The target was the bacteriophage SP-beta YorD domain-containing protein from Bacillus.

Target sequence: MIQVYRYDENFIFVEPVPIEEPGEDGKYVIPENCTTIQPPSFIKPMFHPEEQKWSEVATQAEKDEILKQVEKGRVLSPLDELKFQNAQIMVQLAEAQNLIESQSKMIADLLLRLAEGGEA

Starting antibody Fv, numbered sequentially along each chain: VH: EVQLVQSGAEVKKPGASVKVSCKASGYDITYYGLHWVRQAPGQGLEWIGGILLFRDRTYYRRKFQGRVTMTADTSTSTVYMELSSLRSEDTAVYYCARDRSPGIIINGAIAYWGQGTLVTVSS VL: DVQVTQSPSSLSASVGDRVTITCRSSQSLLDRDGKNYLSWYLHKPGKAPQLLIYDASNRASGVPDRFSGSGSGTDFTLTISSLQPEDFATYYCLQYWYVRYTFGQGTKVEIK

Co-folded model of the target and the binder:
């Protein structure tokens, strides 16, 4: 027995489909609109027959809604808690680095203006 | 906090039907698969089926196909399992249980369990 | 359906013993992302089952370090490194690669 993956007319993932028995020649008959390639854990997987792979086509709003439901319904292990905290710290660090860079540019501009204005 | 609270114990005669409810709180039932699992006396755990509202799909173990129906009411955050044509072998504790992670496809490990509902089928 | 078979069906052990339980699947539970769709549960009479290990090797929240899972593809092992009094229970593996889930038949761990 094998499991294949059905997609709709727009190539969007619909459902897994079990195929219990092979055909008369011993080979499984794969239905149209199905692939043997398992989709990744995407929100809205789209199959590309020419490339034989899936891509994520969920909008940012769809992704944001799923993330919201994941956080709301999650019970975190200590390790998962640390991973989440680390991700938040990395975002805060990136924001702080951008602020420091911006402040450094402003300080450089002020020093330049002082040198120009202080040509005495 | 994720909680699953099931309806109370049932006593049924052979040939009848039973409908067990599972009220969920702490999450949106649309985005997580919910499963029904039973244990008959002296037996192991047996998966009955699952429902995933996000994709509007239900899947049943083959031996229950035709006798089980799983439905949901999102307004009350409640999932139901109805088992018909009851036999003495259907005497068991029935659990509802939620996937650990959001179900984009039904393939998550079962993680959060209700308290169980004893269904007794006797003459 | 995918068949999963546990071994042994039961065992007797003492507190402090190392216990291993195996689960064999009739087909591979390994996906393309390197994830194995197998979990382990602990079940005591009168209580709901408890998830111990998911994706073959990840401990669930609150599960003690003495529980570990290993294996890939078709062969999986649950190990309890030092059995404690609360660990006497029945253990189940579950495959969730195939849309119709399957529990193993269970392994009862009894006090010696």
């Amino acid at each position: 027995m094998i499991q294949v993956y059905r997609y709709d007319e727009n190539f969007i993932f619909v459902e897994p489909v079990p195929i219990e028995e092979p055909g008369e020649d011993g080979k499984y008959v794969i239905p149209e609109n199905c692939t043997t390639i398992q989709p990744p854990s995407f929100i809205k997987p789209m199959f590309h027959p020419e490339e034989q792979k899936w891509s994520e086509v969920a909008t940012q709003a769809e992704k944001d809604e799923i993330l919201k439901q994941v956080e709301k319904g999650r019970v975190l292990s200590p390790l998962d808690e640390l991973k989440f905290q680390n991700a938040q710290i990395m975002v805060q660090l990136a924001e702080a680095q951008n602020l420091i860079e911006s402040q450094s540019k402003m300080i450089a501009d002020l020093l330049l203006r002082l040198a120009e204005g202080g040509e005495a | 906090e994720v909680q699953l609270v099931q309806s109370g114990a049932e006593v049924k005669k052979p040939g009848a039907s039973v409908k067990v409810s599972c009220k969920a709180s702490g999450y949106d039932i649309t985005y997580y698969g919910l499963h029904w699992v039973r244990q008959a006396p002296g037996q192991g755990l047996e998966w009955i089926g699952g429902i995933l509202l996000f994709r509007d799909r239900t899947y049943y173990r083959r031996k229950f196909q035709g006798r089980v129906t799983m439905t949901a009411d999102t307004s009350t955050s409640t999932v139901y399992m109805e088992l018909s044509s009851l036999r003495s072998e259907d005497t068991a504790v029935y659990y509802c249980a939620r996937d650990r992670s959001p179900g984009i496809i039904i393939n998550g490990a079962i993680a959060y369990w209700g308290q169980g509902t004893l269904v007794t089928v006797s003459s | 359906d995918v068949q999963v078979t546990q071994s042994p069906s039961s065992l007797s052990a003492s507190v402090g013993d190392r216990v291993t339980i195996t689960c064999r699947s009739s087909q591979s539970l390994l996906d393309r992302d390197g994830k194995n769709y197998l979990s382990w549960y602990l079940h005591k009479p009168g209580k709901a089952p408890q998830l111990l290990i998911y994706d073959a090797s990840n401990r669930a929240s609150g599960v003690p370090d003495r529980f570990s899972g290993s294996g890939s593809g078709t062969d999986f092992t649950l190990t309890i490194s030092s059995l404690q009094p609360e660990d006497f229970a029945t253990y189940y593996c579950l495959q969730y690669w195939y849309v119709r889930y399957t529990f193993g038949q269970g392994t009862k761990v009894e006090i010696k």

All structures and binding effects were computed rather than measured.

## Variant 1: heavy-chain I104F

Heavy-chain I104, in CDR-H3, rested against target I43. I104F left the predicted hold on the target tighter than in the starting design, and this variant became the running best. The pose shifted, the phenylalanine reached target I66 as well as I43, and heavy-chain Y31 and Y32 gained contact with target V70. The larger ring probably bridged this hydrophobic surface more fully.

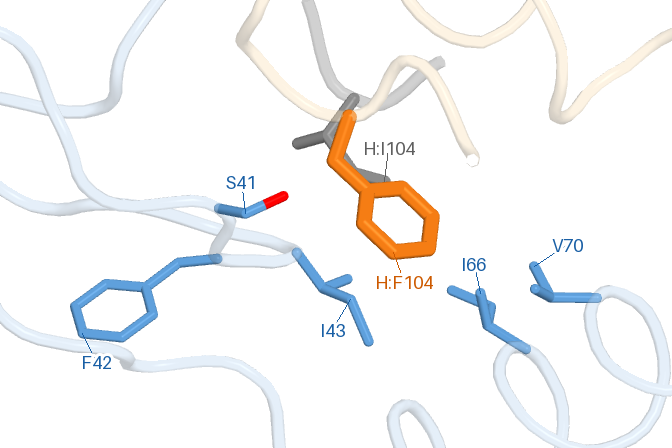
Heavy-chain I104F, with the old side chain in gray, the new one in orange, and target F42, I43, I66 and V70 in blue. In every panel, a dashed line is a polar contact in that particular model; the text follows the consensus of the predictions, so the two can differ.

## Variant 2: heavy-chain R98E

Heavy-chain R98, in CDR-H3, hydrogen-bonded to the backbone of target G73. With R98E, the binder was predicted to hold the target about as firmly, and the running best stood. The glutamate made no lasting target contact, while heavy-chain Q115 met target F84 and light-chain R32 left target I37. The bond to G73 appeared dispensable.

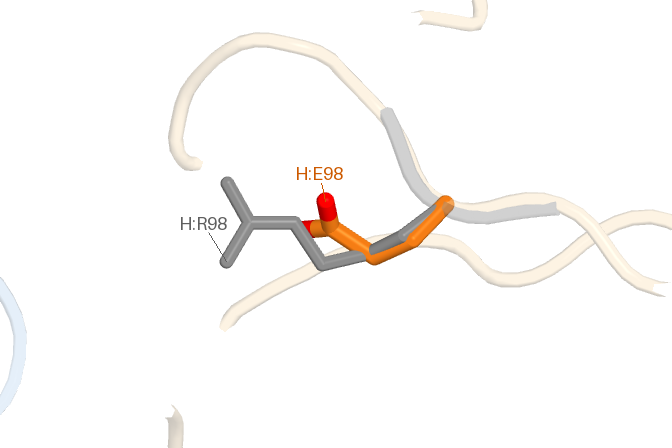
Heavy-chain R98E, with the old binder superposed on the new pose and no target residue close enough to draw.

## Variant 3: light-chain Y98F

Light-chain Y98, in CDR-L3, touched target M1 and P18 and hydrogen-bonded to E20. The predicted effect of Y98F on binding was an improvement, and the mutation was carried forward. The phenylalanine lay along target M1, I2 and Q3, and heavy-chain R55 gained a hydrogen bond to the backbone of target F42. Losing the hydroxyl may have freed the ring to settle against the largely nonpolar N-terminus.

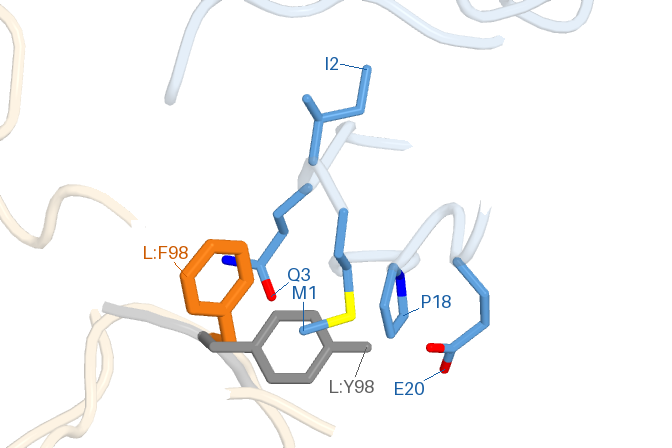
Light-chain Y98F beside target M1, I2, Q3, P18 and E20.

## Variant 4: heavy-chain R55N

Heavy-chain R55, in CDR-H2, lay against target F13 and hydrogen-bonded to the backbone of F42 and I43. R55N left the modelled hold far looser than that of the running best and was discarded. The asparagine only grazed target V14, probably lacking the reach and the broad guanidinium group needed to span this site.

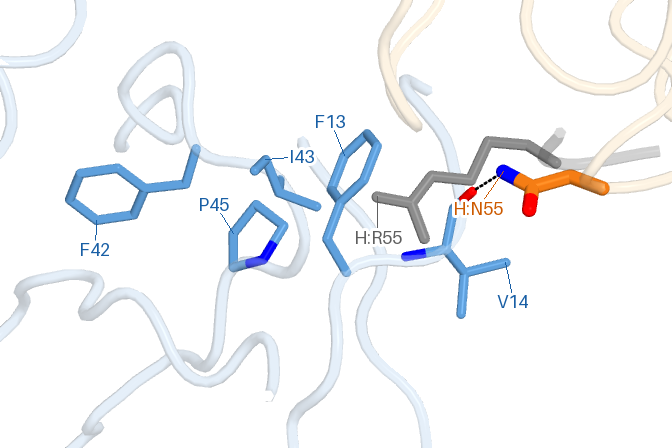
Heavy-chain R55N with target F13, V14, F42 and I43.

## Variant 5: heavy-chain G108S

Heavy-chain G108, in CDR-H3, had no persistent target contact. With G108S, the binder was predicted to hold about as firmly, and the running best was retained. Serine also stayed off the target. Heavy-chain I106 replaced I105 against target F13, and heavy-chain R55 lost its bonds to the target backbone, suggesting that gains and losses roughly balanced.

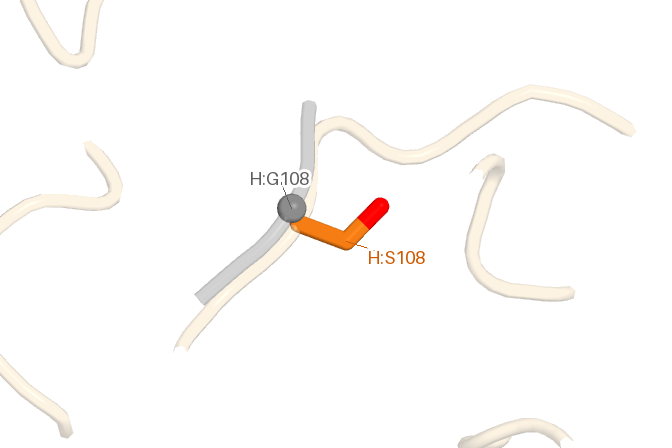
Heavy-chain G108S, with no target residue near enough to show.

## Variant 6: light-chain V99W

Light-chain V99, in CDR-L3, sat against target P16 and P18, and its backbone hydrogen-bonded to Q3. The computed effect of V99W on binding was a reduction, so valine stayed. The pose shifted, and tryptophan kept only the P16 contact. The indole was probably too bulky to let the loop lie close to the target strands.

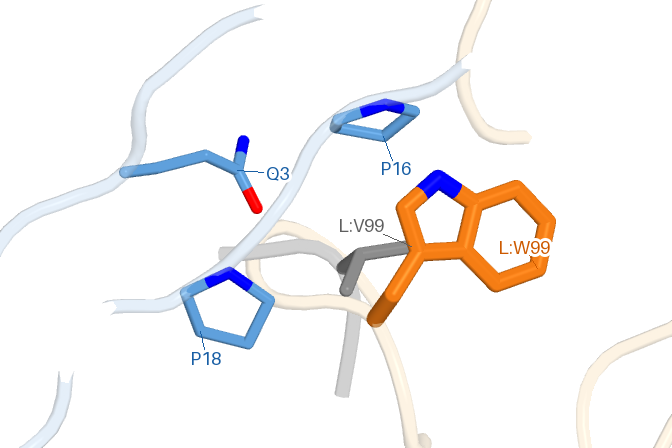
Light-chain V99W near target Q3, P16 and P18.

## Variant 7: heavy-chain R55K

Heavy-chain R55K replaced the arginine that spanned target F13, F42 and I43 with another cationic residue. It left the predicted hold far looser than that of the running best and was rejected. Lysine only hydrogen-bonded to the backbone of target F13. Together with R55N, this suggested that the site favored arginine's flat, hydrogen-bonding head group over polarity or charge alone.

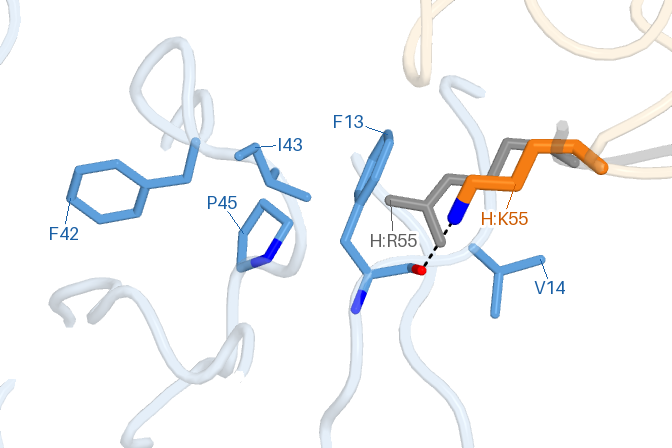
Heavy-chain R55K with target F13, V14, F42 and I43.

## Variant 8: light-chain S61K

Light-chain S61, in CDR-L2, made no stable target contact. With S61K, the binder was predicted to hold less firmly than the running best, and the mutation was dropped. Lysine found no steady partner either, so the contacts did not explain the loss.

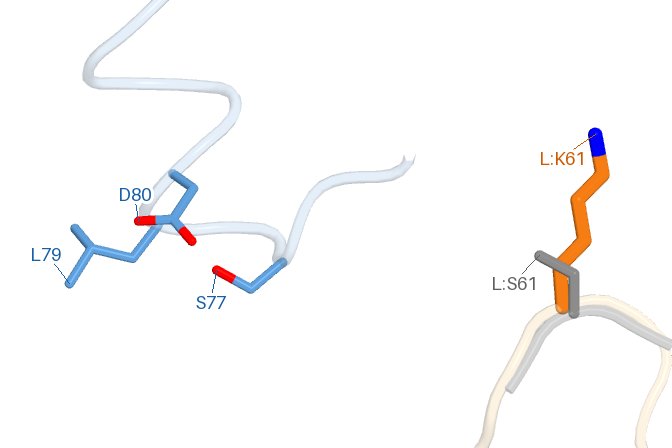
Light-chain S61K near target S77, L79 and D80.

## Variant 9: light-chain W97L

Light-chain W97, in CDR-L3, touched target Q38 and hydrogen-bonded through its backbone to Q3. The predicted effect of W97L on binding was an improvement, making this variant the running best. Leucine kept the backbone bond but left Q38, which now touched and hydrogen-bonded to light-chain D31. Removing the indole may have given that glutamine access to a more suitable polar partner.

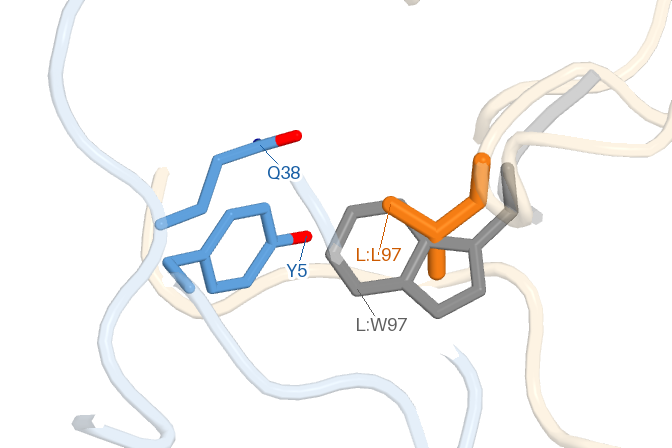
Light-chain W97L beside target Y5 and Q38.

## Variant 10: heavy-chain N107G

Heavy-chain N107, in CDR-H3, also hydrogen-bonded to target Q38. N107G left the modelled hold looser than that of the running best and was not kept. Glycine lost that bond, and heavy-chain R55 and F104 both lost contact with target F42. The missing amide, perhaps along with a more flexible loop, could account for the decline.

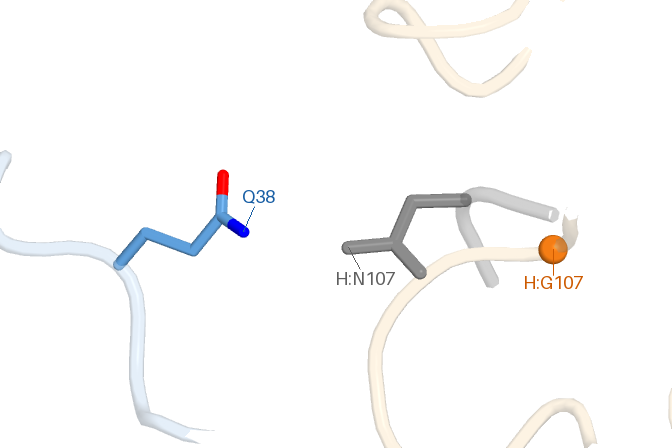
Heavy-chain N107G next to target Q38.

## Variant 11: heavy-chain G26M

Heavy-chain G26, in CDR-H1, only brushed target K72 and G73. With G26M, the binder was predicted to hold about as firmly, leaving the running best unchanged. Methionine reached target L76 and F84, but heavy-chain Y32, R98 and Y112 lost contacts along target G73 to V75. The new hydrophobic contacts seemed merely to offset those given up.

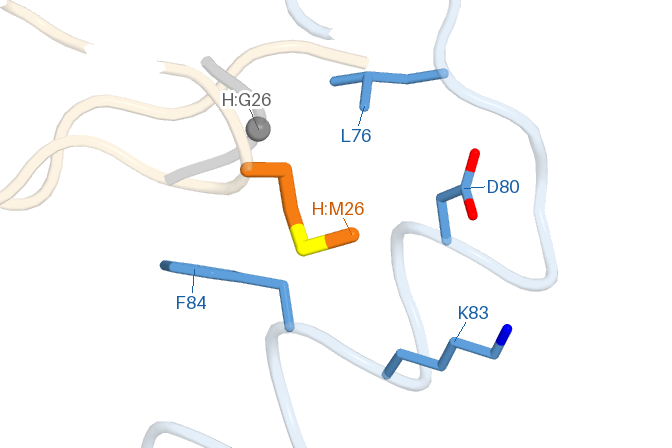
Heavy-chain G26M near target L76, D80, K83 and F84, with the old binder superposed on the new pose.

## Variant 12: heavy-chain R57G

Heavy-chain R57, in CDR-H2, lay against target E15 and formed a salt bridge with it, although close to the like-charged target R6. The computed effect of R57G on binding was a large reduction, so arginine was retained. Glycine made no lasting contact, and heavy-chain Y32 lost interactions with target V70, G73 and R74. The pairing with E15 probably outweighed any repulsion from R6.

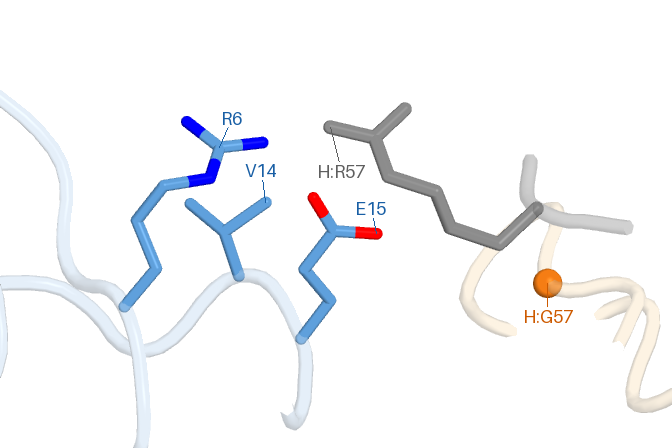
Heavy-chain R57G with target R6, V14 and E15.

## Variant 13: light-chain S61R

Light-chain S61R replaced the CDR-L2 serine that had no steady target partner. It left the predicted hold about as it was and was not adopted. Arginine hydrogen-bonded to the backbone of target L76 and formed a salt bridge with E81. These contacts may only have repaid the cost of placing a long, charged side chain here, which would also fit the loss with lysine.

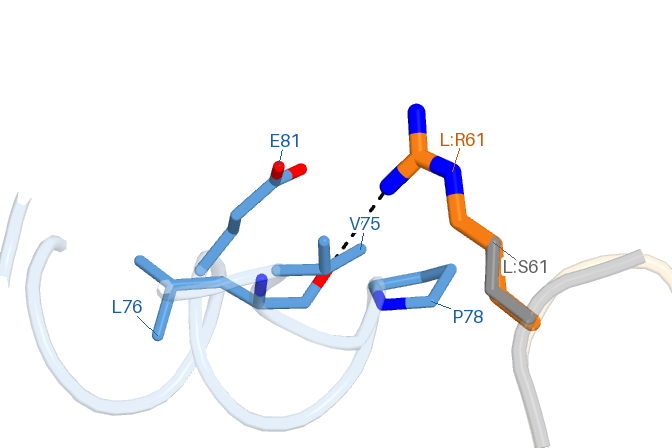
Light-chain S61R beside target V75, L76, P78 and E81.

## Variant 14: heavy-chain F104I

Heavy-chain F104 contacted target F42, I43, I66 and V70 in the running best. With F104I, which restored the starting residue, the binder was predicted to hold far less firmly, so phenylalanine stayed. Isoleucine touched target F13, I43 and P45 but missed the helical I66 and V70, and heavy-chain R55 changed partners. As in variant 1, the ring appeared to link the target's loop and helix.

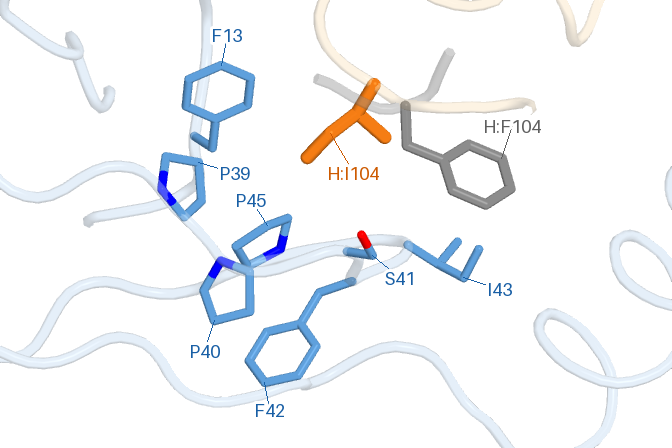
Heavy-chain F104I with target F13, F42, I43 and P45.

## Variant 15: light-chain Y37R

Light-chain Y37, in CDR-L1, hydrogen-bonded to target Q38. The predicted effect of Y37R on binding, judged against the running best, was a reduction, and the mutation was set aside. Arginine did not engage the target steadily, and light-chain R32 replaced D31 against target Q38. The longer, charged side chain probably disturbed the polar network around that glutamine.

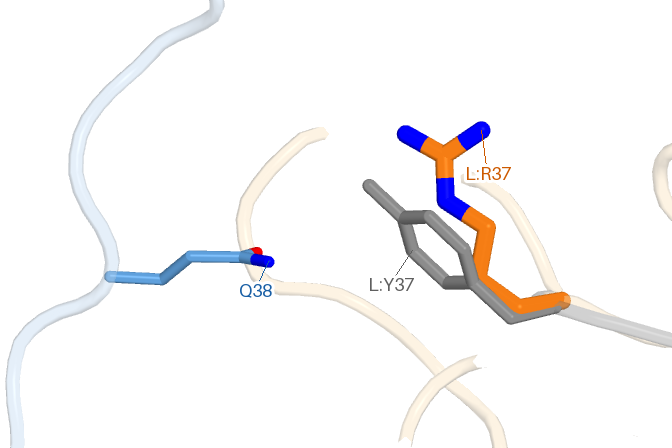
Light-chain Y37R next to target Q38.

## Variant 16: heavy-chain G26L

Heavy-chain G26L replaced the glycine that skimmed target K72 and G73. It left the modelled hold about as it was, and the running best stood. Leucine only grazed target G73 and R74. Heavy-chain Y27 gained a backbone-to-backbone hydrogen bond with target G73, while heavy-chain Y32 lost contacts nearby. As with methionine, added bulk seemed to trade contacts without net benefit.

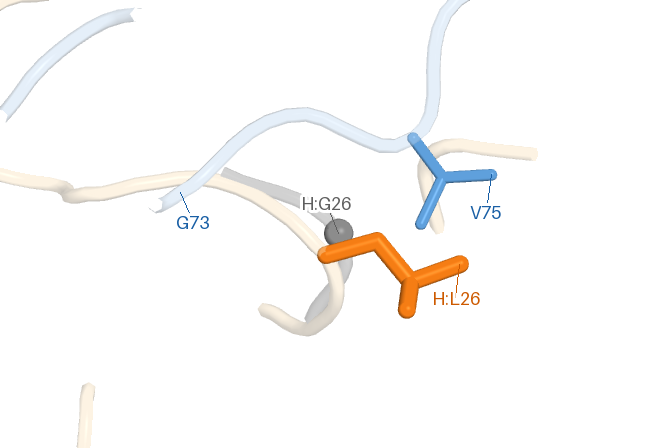
Heavy-chain G26L near target G73 and V75, with the old binder superposed on the new pose.

## Final design and target preferences

The overall best was variant 9, carrying heavy-chain I104F and light-chain W97L/Y98F. It was predicted to bind far better than the starting design, and its interface was modelled with confidence.

Final sequence: VH: EVQLVQSGAEVKKPGASVKVSCKASGYDITYYGLHWVRQAPGQGLEWIGGILLFRDRTYYRRKFQGRVTMTADTSTSTVYMELSSLRSEDTAVYYCARDRSPGFIINGAIAYWGQGTLVTVSS VL: DVQVTQSPSSLSASVGDRVTITCRSSQSLLDRDGKNYLSWYLHKPGKAPQLLIYDASNRASGVPDRFSGSGSGTDFTLTISSLQPEDFATYYCLQYLFVRYTFGQGTKVEIK

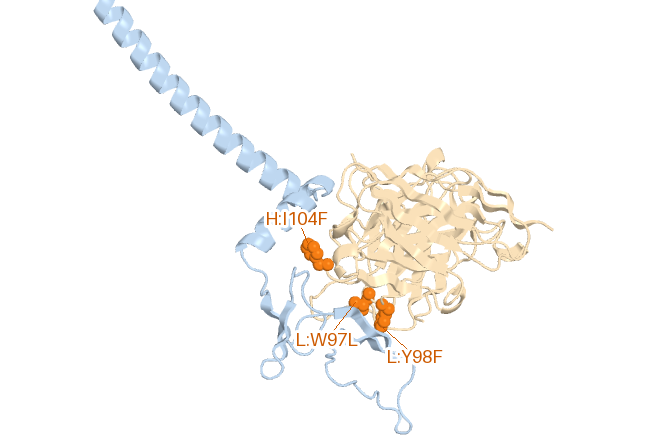
The final complex, with the target in pale blue, the binder in pale orange, and side chains that differ from the start as orange spheres.

The predictions favored an aromatic ring at heavy-chain 104, against target F42, I43, I66 and V70, and arginines at heavy-chain 55 and 57. The first arginine spanned target F13 and the backbone of F42 and I43, and the second paired with E15. Replacing any of these residues produced the largest predicted losses.

In the light chain, the predictions favored nonpolar side chains of limited bulk: leucine at 97, phenylalanine at 98 along the target's N-terminus, and valine at 99 against target P16 and P18, with the backbone bonds to target Q3 intact. Target Q38 was best served by the hydrogen-bonding partners heavy-chain N107 and light-chain D31 and Y37.

The predictions argued against tryptophan at light-chain 97 or 99, lysine at heavy-chain 55 or light-chain 61, and removal of the partners of target Q38. New peripheral contacts from heavy-chain 26 or light-chain 61 brought no predicted gain.